The target is cysteine dioxygenase from a Myxococcales bacterium.

Target sequence: MVVGRSDTFHDRQILAQPWADFCAVLDQQDMAWSKRFAAIRKRMDAIDLDTLPNELQCPVVACYRRTVVGALHTPTEPGFEGVLAHWRIGCITPVHGHPPVVMYAALSGKYRMVMYRLTDDGVEATGETVMEAGDHLFHVGEGERYDHFIHSVECLEEGWTLNLYSDDARKGLVFRG

Starting binder: MEEEEYKLPEGRTLKVRKEGFEVIAKVFDEDGKKIYRTQLQLAKNATPEDIQDFIQEVIKQFQ

Predicted complex (target, then binder):
């Protein structure tokens, strides 16, 4: 794995120590994913919500705001990206996929996730879950594809999520706009 | 979609573009290295003024 440095976290230092800790855990290649995610979850649970920057909140006229807190990917090489998001009630994402590895943490708020699978004609809902403050979700897929963990997310109560992706999250395929 | 560019202190540059209902803001240092990325999912009733307010907020963060 080629580890590249993201330019986006050096000047703002948003969650700089948690991000560094996540990277250290992720780099332990002999540790099973379940153990790596458990270690990352502990670090996410320790984040003091009062330290999250108010200027990164989503304005009332918008649905959600996503800000990169760190990235290891380059244009030619995959690598993890951390994203801090603030969500307003009633906002819903497109149905979309992801890079192979995803971790989603609800730091505050409440979210409805509808999961999907690929079909010959598009995508088909397979289930749903509700995430509340303190909940975590992760997915590990095989293959360098960007249609893993296909879902939509609806904000039911305003809050913050912290997401880790094994590549630039914007590479995730969009199935419904 | 039109990309807009704004000068920031210390030789930095803010580049903003709209892709559908997303507004993507990136800040580059004087050497062209990307140092910040934030993006906003607009509500369907968002106005051009709402986008300008977001841009001004990002500019203020780098003053």
């Amino acid at each position: 794995m080629v580890v590249g440095r993201s330019d986006t976290f050096h000047d703002r230092q948003i969650l700089a120590q948690p991000w560094a800790d996540f990277c250290a855990v992720l780099d332990q290649q002999d540790m099973a994913w379940s153990k790596r995610f458990a270690a990352i979850r502990k670090r996410m649970d320790a984040i003091d919500l009062d330290t999250l920057p108010n200027e990164l909140q989503c304005p009332v006229v918008a649905c959600y705001r996503r800000t990169v807190v760190g990235a290891l990917h380059t244009p030619t090489e995959p690598g993890f990206e951390g994203v801090l998001a603030h969500w307003r009630i009633g906002c819903i994402t497109p149905v979309h996929g992801h890079p192979p590895v995803v971790m989603y943490a609800a730091l505050s708020g409440k979210y409805r996730m509808v999961m999907y699978r690929l079909t010959d004609d598009g995508v088909e809902a397979t289930g749903e879950t509700v995430m509340e403050a303190g909940d975590h979700l992760f997915h590990v897929g095989e293959g360098e594809r960007y249609d893993h963990f296909i879902h939509s997310v609806e904000c039911l109560e305003e809050g913050w999520t912290l997401n880790l992706y094994s590549d630039d999250a914007r590479k995730g395929l969009v199935f419904r706009g | 979609m039109e990309e807009e560019e704004y000068k920031l202190p210390e030789g930095r540059t803010l580049k903003v573009r709209k892709e559908g209902f997303e507004v993507i803001a990136k800040v580059f240092d004087e050497d062209g290295k990307k140092i910040y990325r934030t993006q906003l999912q607009l509500a369907k009733n968002a106005t051009p003024e709402d986008i300008q307010d977001f841009i001004q907020e990002v500019i203020k963060q780098f003053q």

All structures and binding effects here are computed, not measured, and may be mistaken.

## Candidate 1

Binder Arg12 forms a salt bridge with target Asp11, while binder Lys34 and Phe62 only graze the target. What do R12Y, K34E and F62D do together?

Result: Predicted stability is about the same, and the parent sequence stays. The binder shifts, losing that bridge and a backbone hydrogen bond, but its Phe21 meets target Tyr64, Thr93 and Pro94, which may compensate.

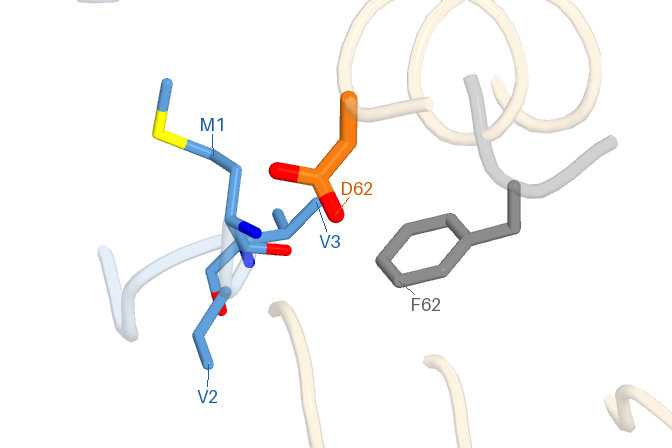
F62D with target Met1, Val2 and Val3, the old binder overlaid on the new pose (old side chain gray, new orange, target blue). Each close-up shows one of several predicted models, with close polar atoms joined by dashes; some don't hold up in repeat predictions, and the text doesn't count them.

## Candidate 2

Binder Ile24 rests on target Arg170, Ala46 skims target Val61, and Gln61 hydrogen-bonds to target Arg12 and Glu55. How do I24E, A46G and Q61S fare?

Result: The swaps are predicted to destabilize the complex strongly. Glu24 pairs with target Arg170, but binder Glu19 loses its own bridge there. The short Ser61 drops both hydrogen bonds, a possible further cost.

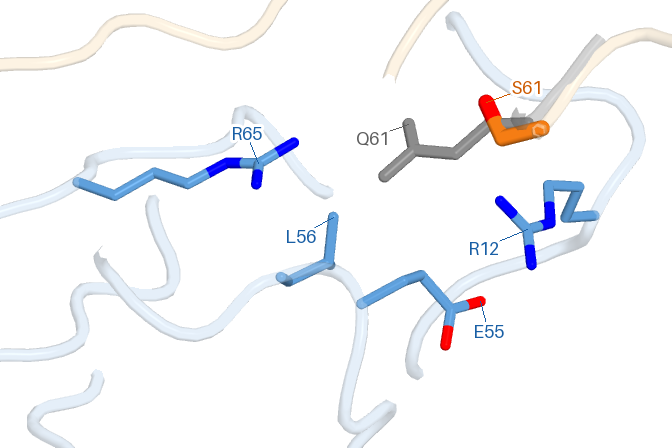
Q61S with target Arg12, Glu55, Leu56 and Arg65.

## Candidate 3

Val58, in the binder's helix, lightly touches target Arg65. What does V58E change?

Result: It is predicted to destabilize the complex, although Glu58 gains a salt bridge to that arginine. Binder Gln41 also changes hydrogen-bond partners. Perhaps placing a charge at a hydrophobic position costs more than the bridge returns.

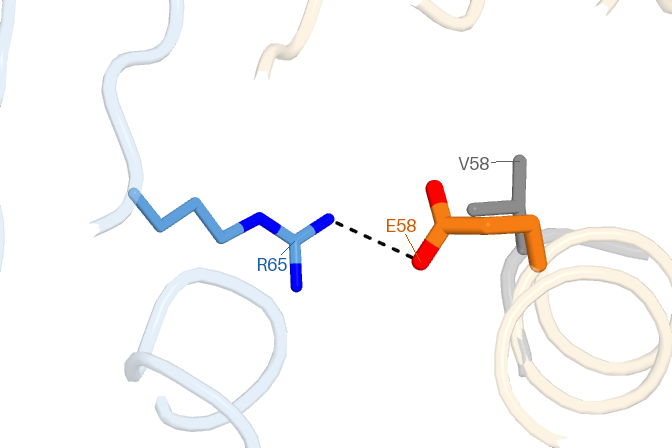
V58E with target Arg65.

## Candidate 4

Arg37, on the binder's fourth strand, pairs backbones with target Val68 and bridges to target Glu81 and Asp168. Binder Phe54 grazes target Arg65. What follows from R37K with F54R?

Result: Strong destabilization is predicted, with no reliable binding arrangement. Lysine may span two acids less well, and Arg54 may repel target Arg65, but the effects cannot be separated.

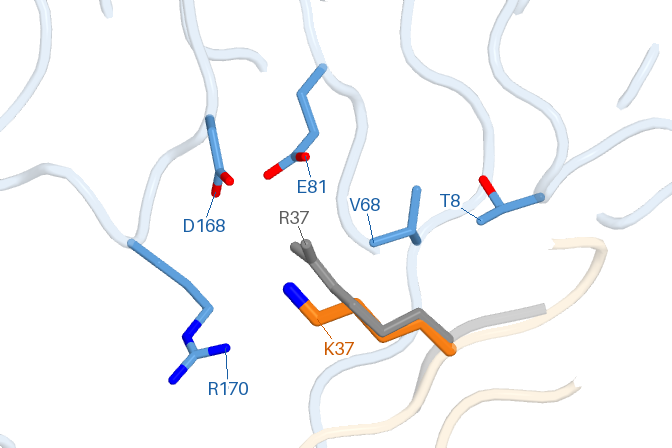
R37K overlaid on the earlier pose, with target Val68, Glu81 and Asp168.

## Candidate 5

Binder Gln39 pairs backbones with target Arg66, Leu40 nestles against target Pro59, Ala62 and Arg65, and Lys34 skims target Asp7 and Thr8. How does the complex respond to K34N, Q39T and L40Y?

Result: It is predicted to be greatly destabilized, and the binder cannot be placed with confidence. Tyrosine may be too bulky for the leucine's site, though no swap is tested alone.

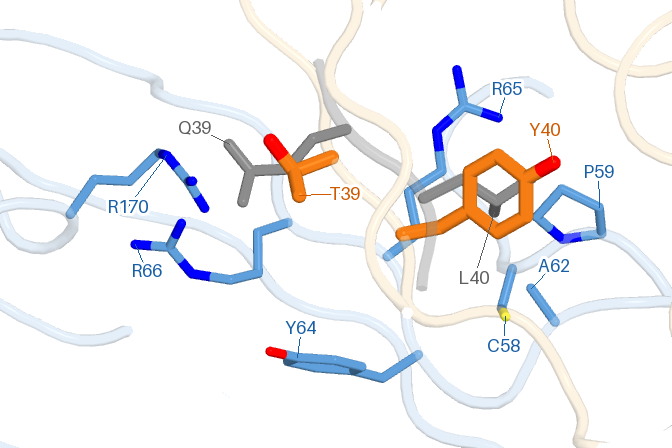
L40Y and Q39T with target Pro59, Ala62, Arg65 and Arg66.

## Candidate 6

Binder Tyr36 lies against target Arg12 and Thr67 and hydrogen-bonds to target Arg65; binder Ala46 grazes target Val61. What about Y36E with A46V?

Result: This pair is predicted to destabilize the complex severely, leaving its geometry uncertain. Losing the ring is a plausible cause, but Val46 could contribute.

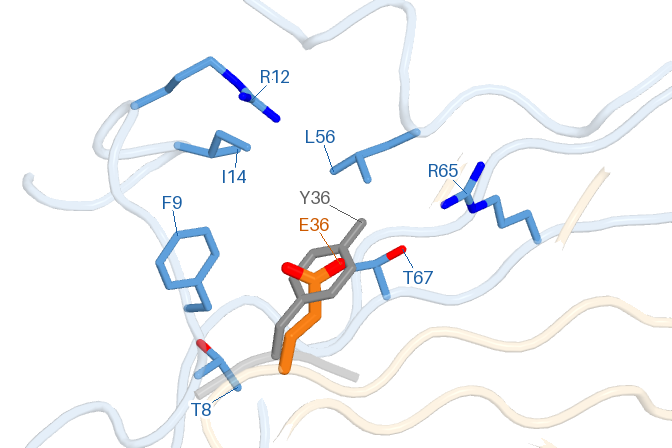
Y36E with target Arg12, Arg65 and Thr67.

## Candidate 7

In the binder's helix, Asp50 contacts target Val61, and Gln61 hydrogen-bonds to target Arg12 and Glu55. Do D50F and Q61N help or hurt?

Result: They are predicted to destabilize the complex sharply. Phe50 covers target Pro59, Val61 and Ala62, yet Asn61 loses both hydrogen bonds. As with serine earlier, position 61 may miss glutamine's reach.

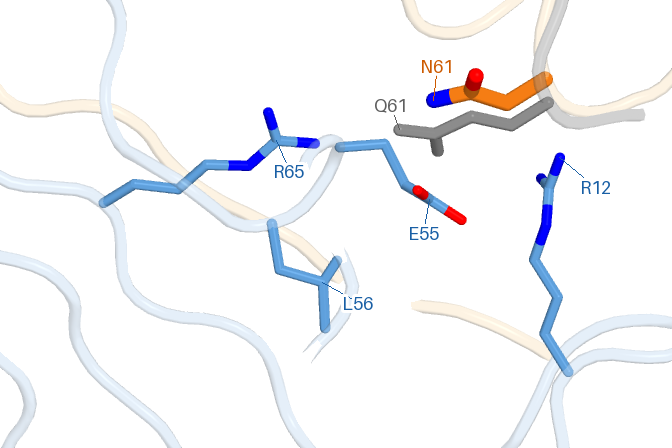
Q61N with target Arg12 and Glu55.

## Candidate 8

Binder Glu57 forms a salt bridge from the helix to target Arg65. What does E57Y do alone?

Result: This single swap is predicted to destabilize the complex strongly, and no dependable pose emerges. Neutral tyrosine cannot replace the charge pair, which probably anchors the helix.

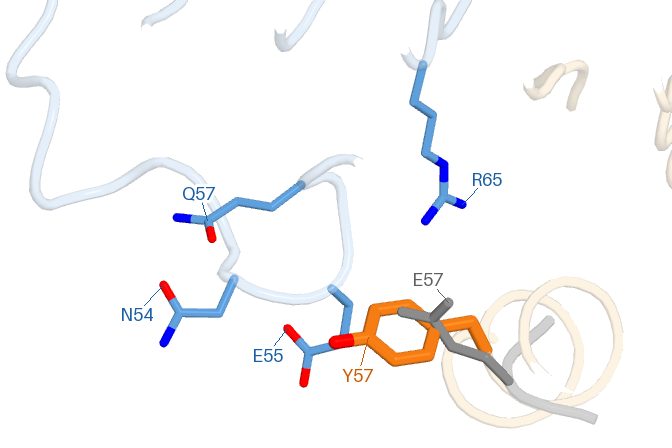
E57Y with target Glu55 and Arg65.

## Candidate 9

Glu22, on the binder's third strand, makes only glancing contact with target Arg170. How does E22I fare?

Result: Destabilization is predicted. Ile22 makes no lasting contact with the target, and the change may remove a useful attraction to the nearby arginine.

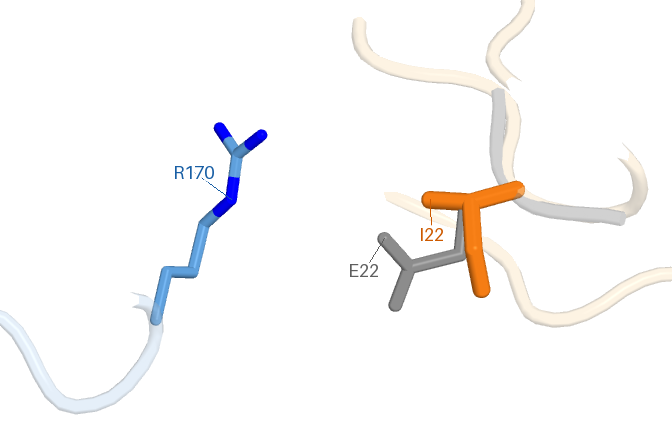
E22I with target Arg170.

## Candidate 10

Binder Ile24 rests on target Arg170, while Ala46 and Phe54 brush target Val61 and Arg65, respectively. What comes of I24Y, A46F and F54D?

Result: Together they are predicted to destabilize the complex. Both new rings contact the old partners, and Asp54 bridges to target Arg65. However, binder Glu19 loses its salt bridge and binder Tyr36 its hydrogen bond, which may outweigh the gains.

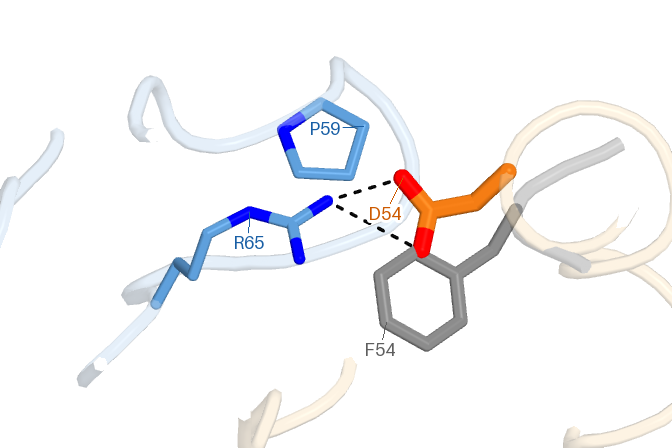
F54D with target Pro59 and Arg65.

## Candidate 11

Binder Asp50 lies against target Val61, and Phe54 skims target Arg65. How do D50Y and F54E affect the complex?

Result: A large destabilization is predicted, without a trustworthy pose. Every candidate with a charge at position 54 has lost ground, so phenylalanine may support the binder's fold, though other swaps always came along.

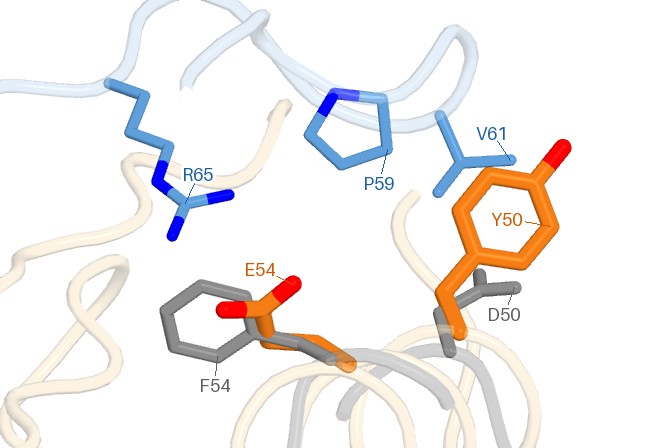
D50Y and F54E overlaid on the earlier pose, with target Pro59, Val61 and Arg65.

## Candidate 12

Binder Lys33 touches target Asp7, Arg37 bridges to target Glu81 and Asp168, and Ala46 grazes target Val61. What do K33R, R37K and A46K bring?

Result: They are predicted to destabilize the complex. Neither new loop residue holds the target. Lys37 keeps the bridge to target Asp168, loses Glu81 and sits near the like charge of target Arg170, suggesting that arginine's broader tip fits better.

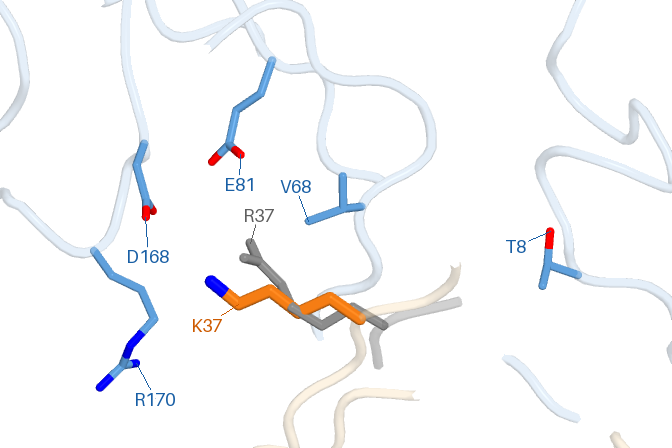
R37K with target Glu81, Asp168 and Arg170.

## Candidate 13

Binder Tyr36 contacts target Arg12, Arg65 and Thr67. What happens with Y36H?

Result: The swap is predicted to stabilize the complex and enters the parent sequence. His36 gives up the hydrogen bond to target Arg65 and settles against target Phe9, as does binder Phe62. The smaller ring may make room for this packing.

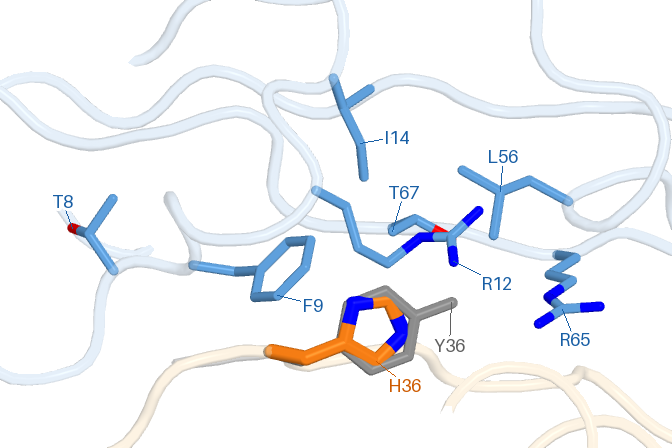
Y36H with target Phe9, Arg12, Arg65 and Thr67.

## Candidate 14

Ala43, in a binder loop, lightly touches target Val61, Ala62 and Cys63; binder Gln56 has no persistent target partner. What do A43L and Q56D do?

Result: Stabilization is predicted, and both swaps carry forward. Leu43 presses against all three target residues and adds a backbone hydrogen bond to Val61. Filling this hydrophobic patch is the likelier reason, since Asp56 stays out of contact, but neither swap is isolated.

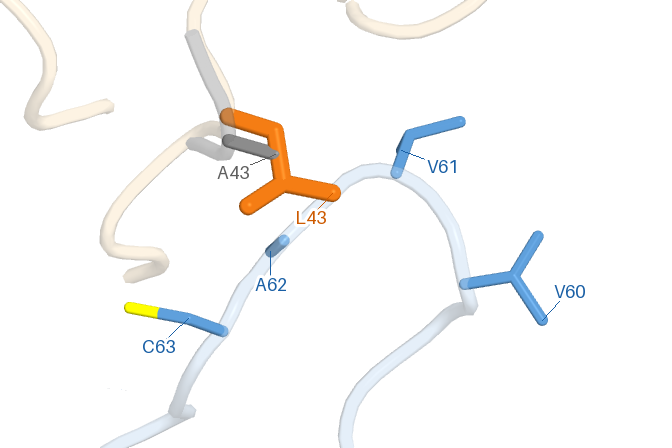
A43L with target Val61, Ala62 and Cys63.

## Candidate 15

In the parent sequence, Glu30 is off the interface, His36 now only brushes the target, and Gln39 pairs backbones with target Arg66. How do E30K, H36Y and Q39E fare?

Result: The trio is predicted to stabilize the complex and is kept, restoring Tyr36 against target Thr67. Glu39 retains the backbone bond and adds salt bridges to target Arg66 and Arg170. That charge match plausibly helps, though each swap's share is unknown.

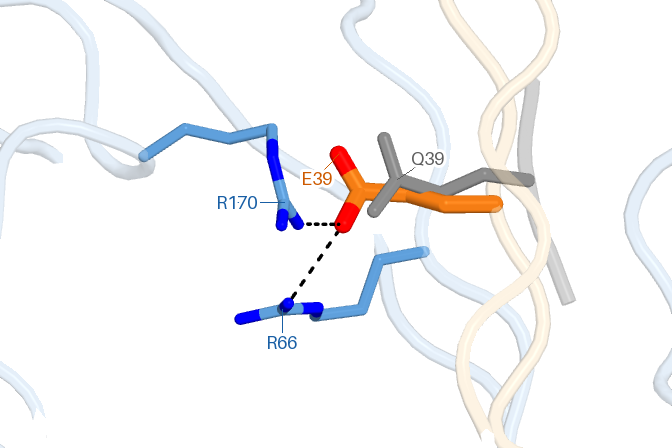
Q39E with target Arg66 and Arg170.

## Candidate 16

Binder Ile24 lies on target Arg170, and Glu39 bridges to target Arg66 and Arg170. What follows from I24W with E39S?

Result: This candidate is predicted to destabilize the complex. Trp24 still meets target Arg170, but Ser39 keeps only the backbone bond, and binder Arg37 loses its bridge to target Asp168. The missing charge pairs probably contribute.

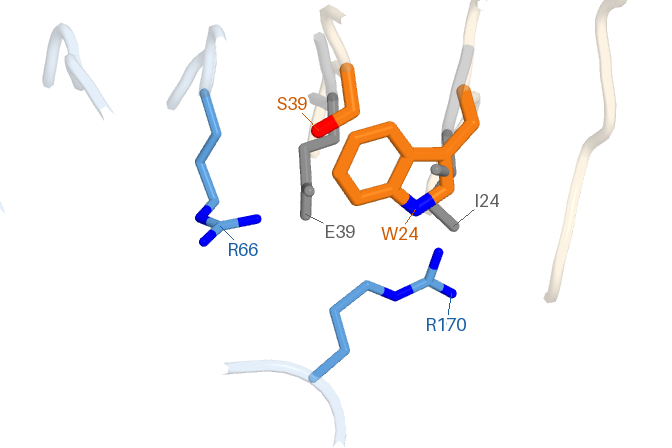
E39S and I24W with target Arg66 and Arg170.

## Candidate 17

Binder Ile35 skims target Thr8 and Phe9. What is the effect of I35Y?

Result: Predicted stability is essentially unchanged, so the parent sequence stands. Tyr35 gains a backbone hydrogen bond to target Asp7 and contacts target Ala71 and His73. The contacts do not explain why no benefit follows.

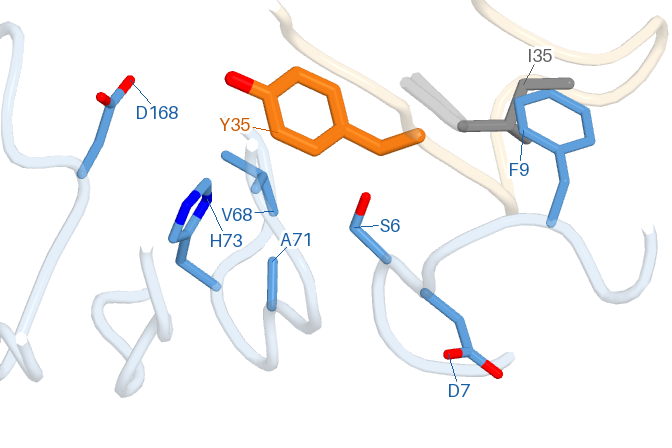
I35Y with target Asp7, Ala71 and His73.

## Candidate 18

Binder Arg12 and Glu57 bridge to target Asp11 and Arg65, respectively, while Lys34 grazes target His73 and Asp168. What do R12M, K34L and E57W do?

Result: They are predicted to destabilize the complex greatly. Met12 meets target Phe9, and Trp57 lies against target Glu55 and Arg65, but both salt bridges vanish. As with E57Y, a ring seems a poor substitute for the acid.

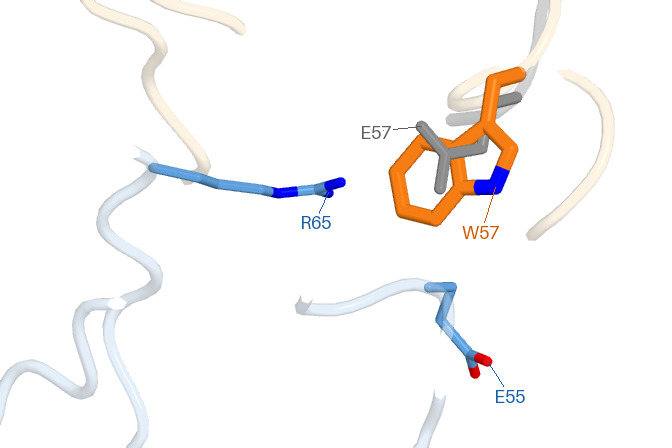
E57W with target Glu55 and Arg65.

## The final design

Candidate 15 is the best overall. It differs from the start by E30K, Q39E, A43L and Q56D, and is predicted to form a far more stable complex, with a confidently modelled interface.

Final binder: MEEEEYKLPEGRTLKVRKEGFEVIAKVFDKDGKKIYRTELQLLKNATPEDIQDFIDEVIKQFQ

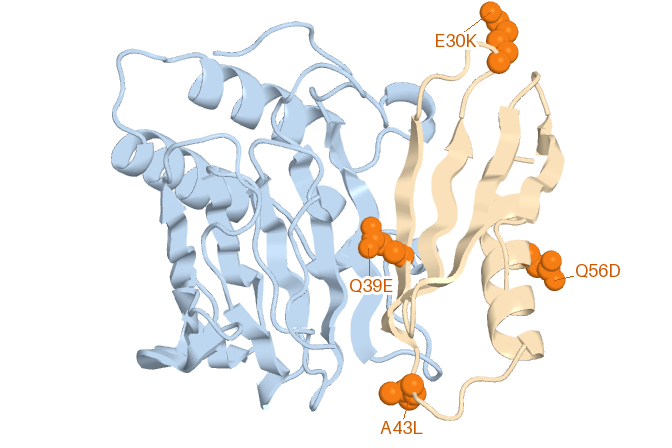
The final complex, with the target pale blue, the binder pale orange and side chains that differ from the start as orange spheres.

## What this target wants

The predictions favor a binder strand and loop whose backbone, at positions 37, 39, 41 and 43, pairs with the target between Val61 and Val68. Leucines at 40 and 43 cover the hydrophobic patch around target Ala62. Binder Arg37 reaches target Glu81 and Asp168, and position 36 accepts histidine or tyrosine.

Acids are favored opposite the target's arginines: binder Glu57 for Arg65, Glu22 and Glu39 for Arg66 and Arg170, and Glu19 for Arg170. The binder's helix fares best keeping Phe54, Val58 and Gln61, although the evidence for 54 and 61, as for 37, 39, 40 and 43, comes from combined swaps.

The predictions disfavor hydrophobic replacements for binder Glu22 or Glu57, shorter side chains at 61, and charges at 54 or 58, even when these add a salt bridge.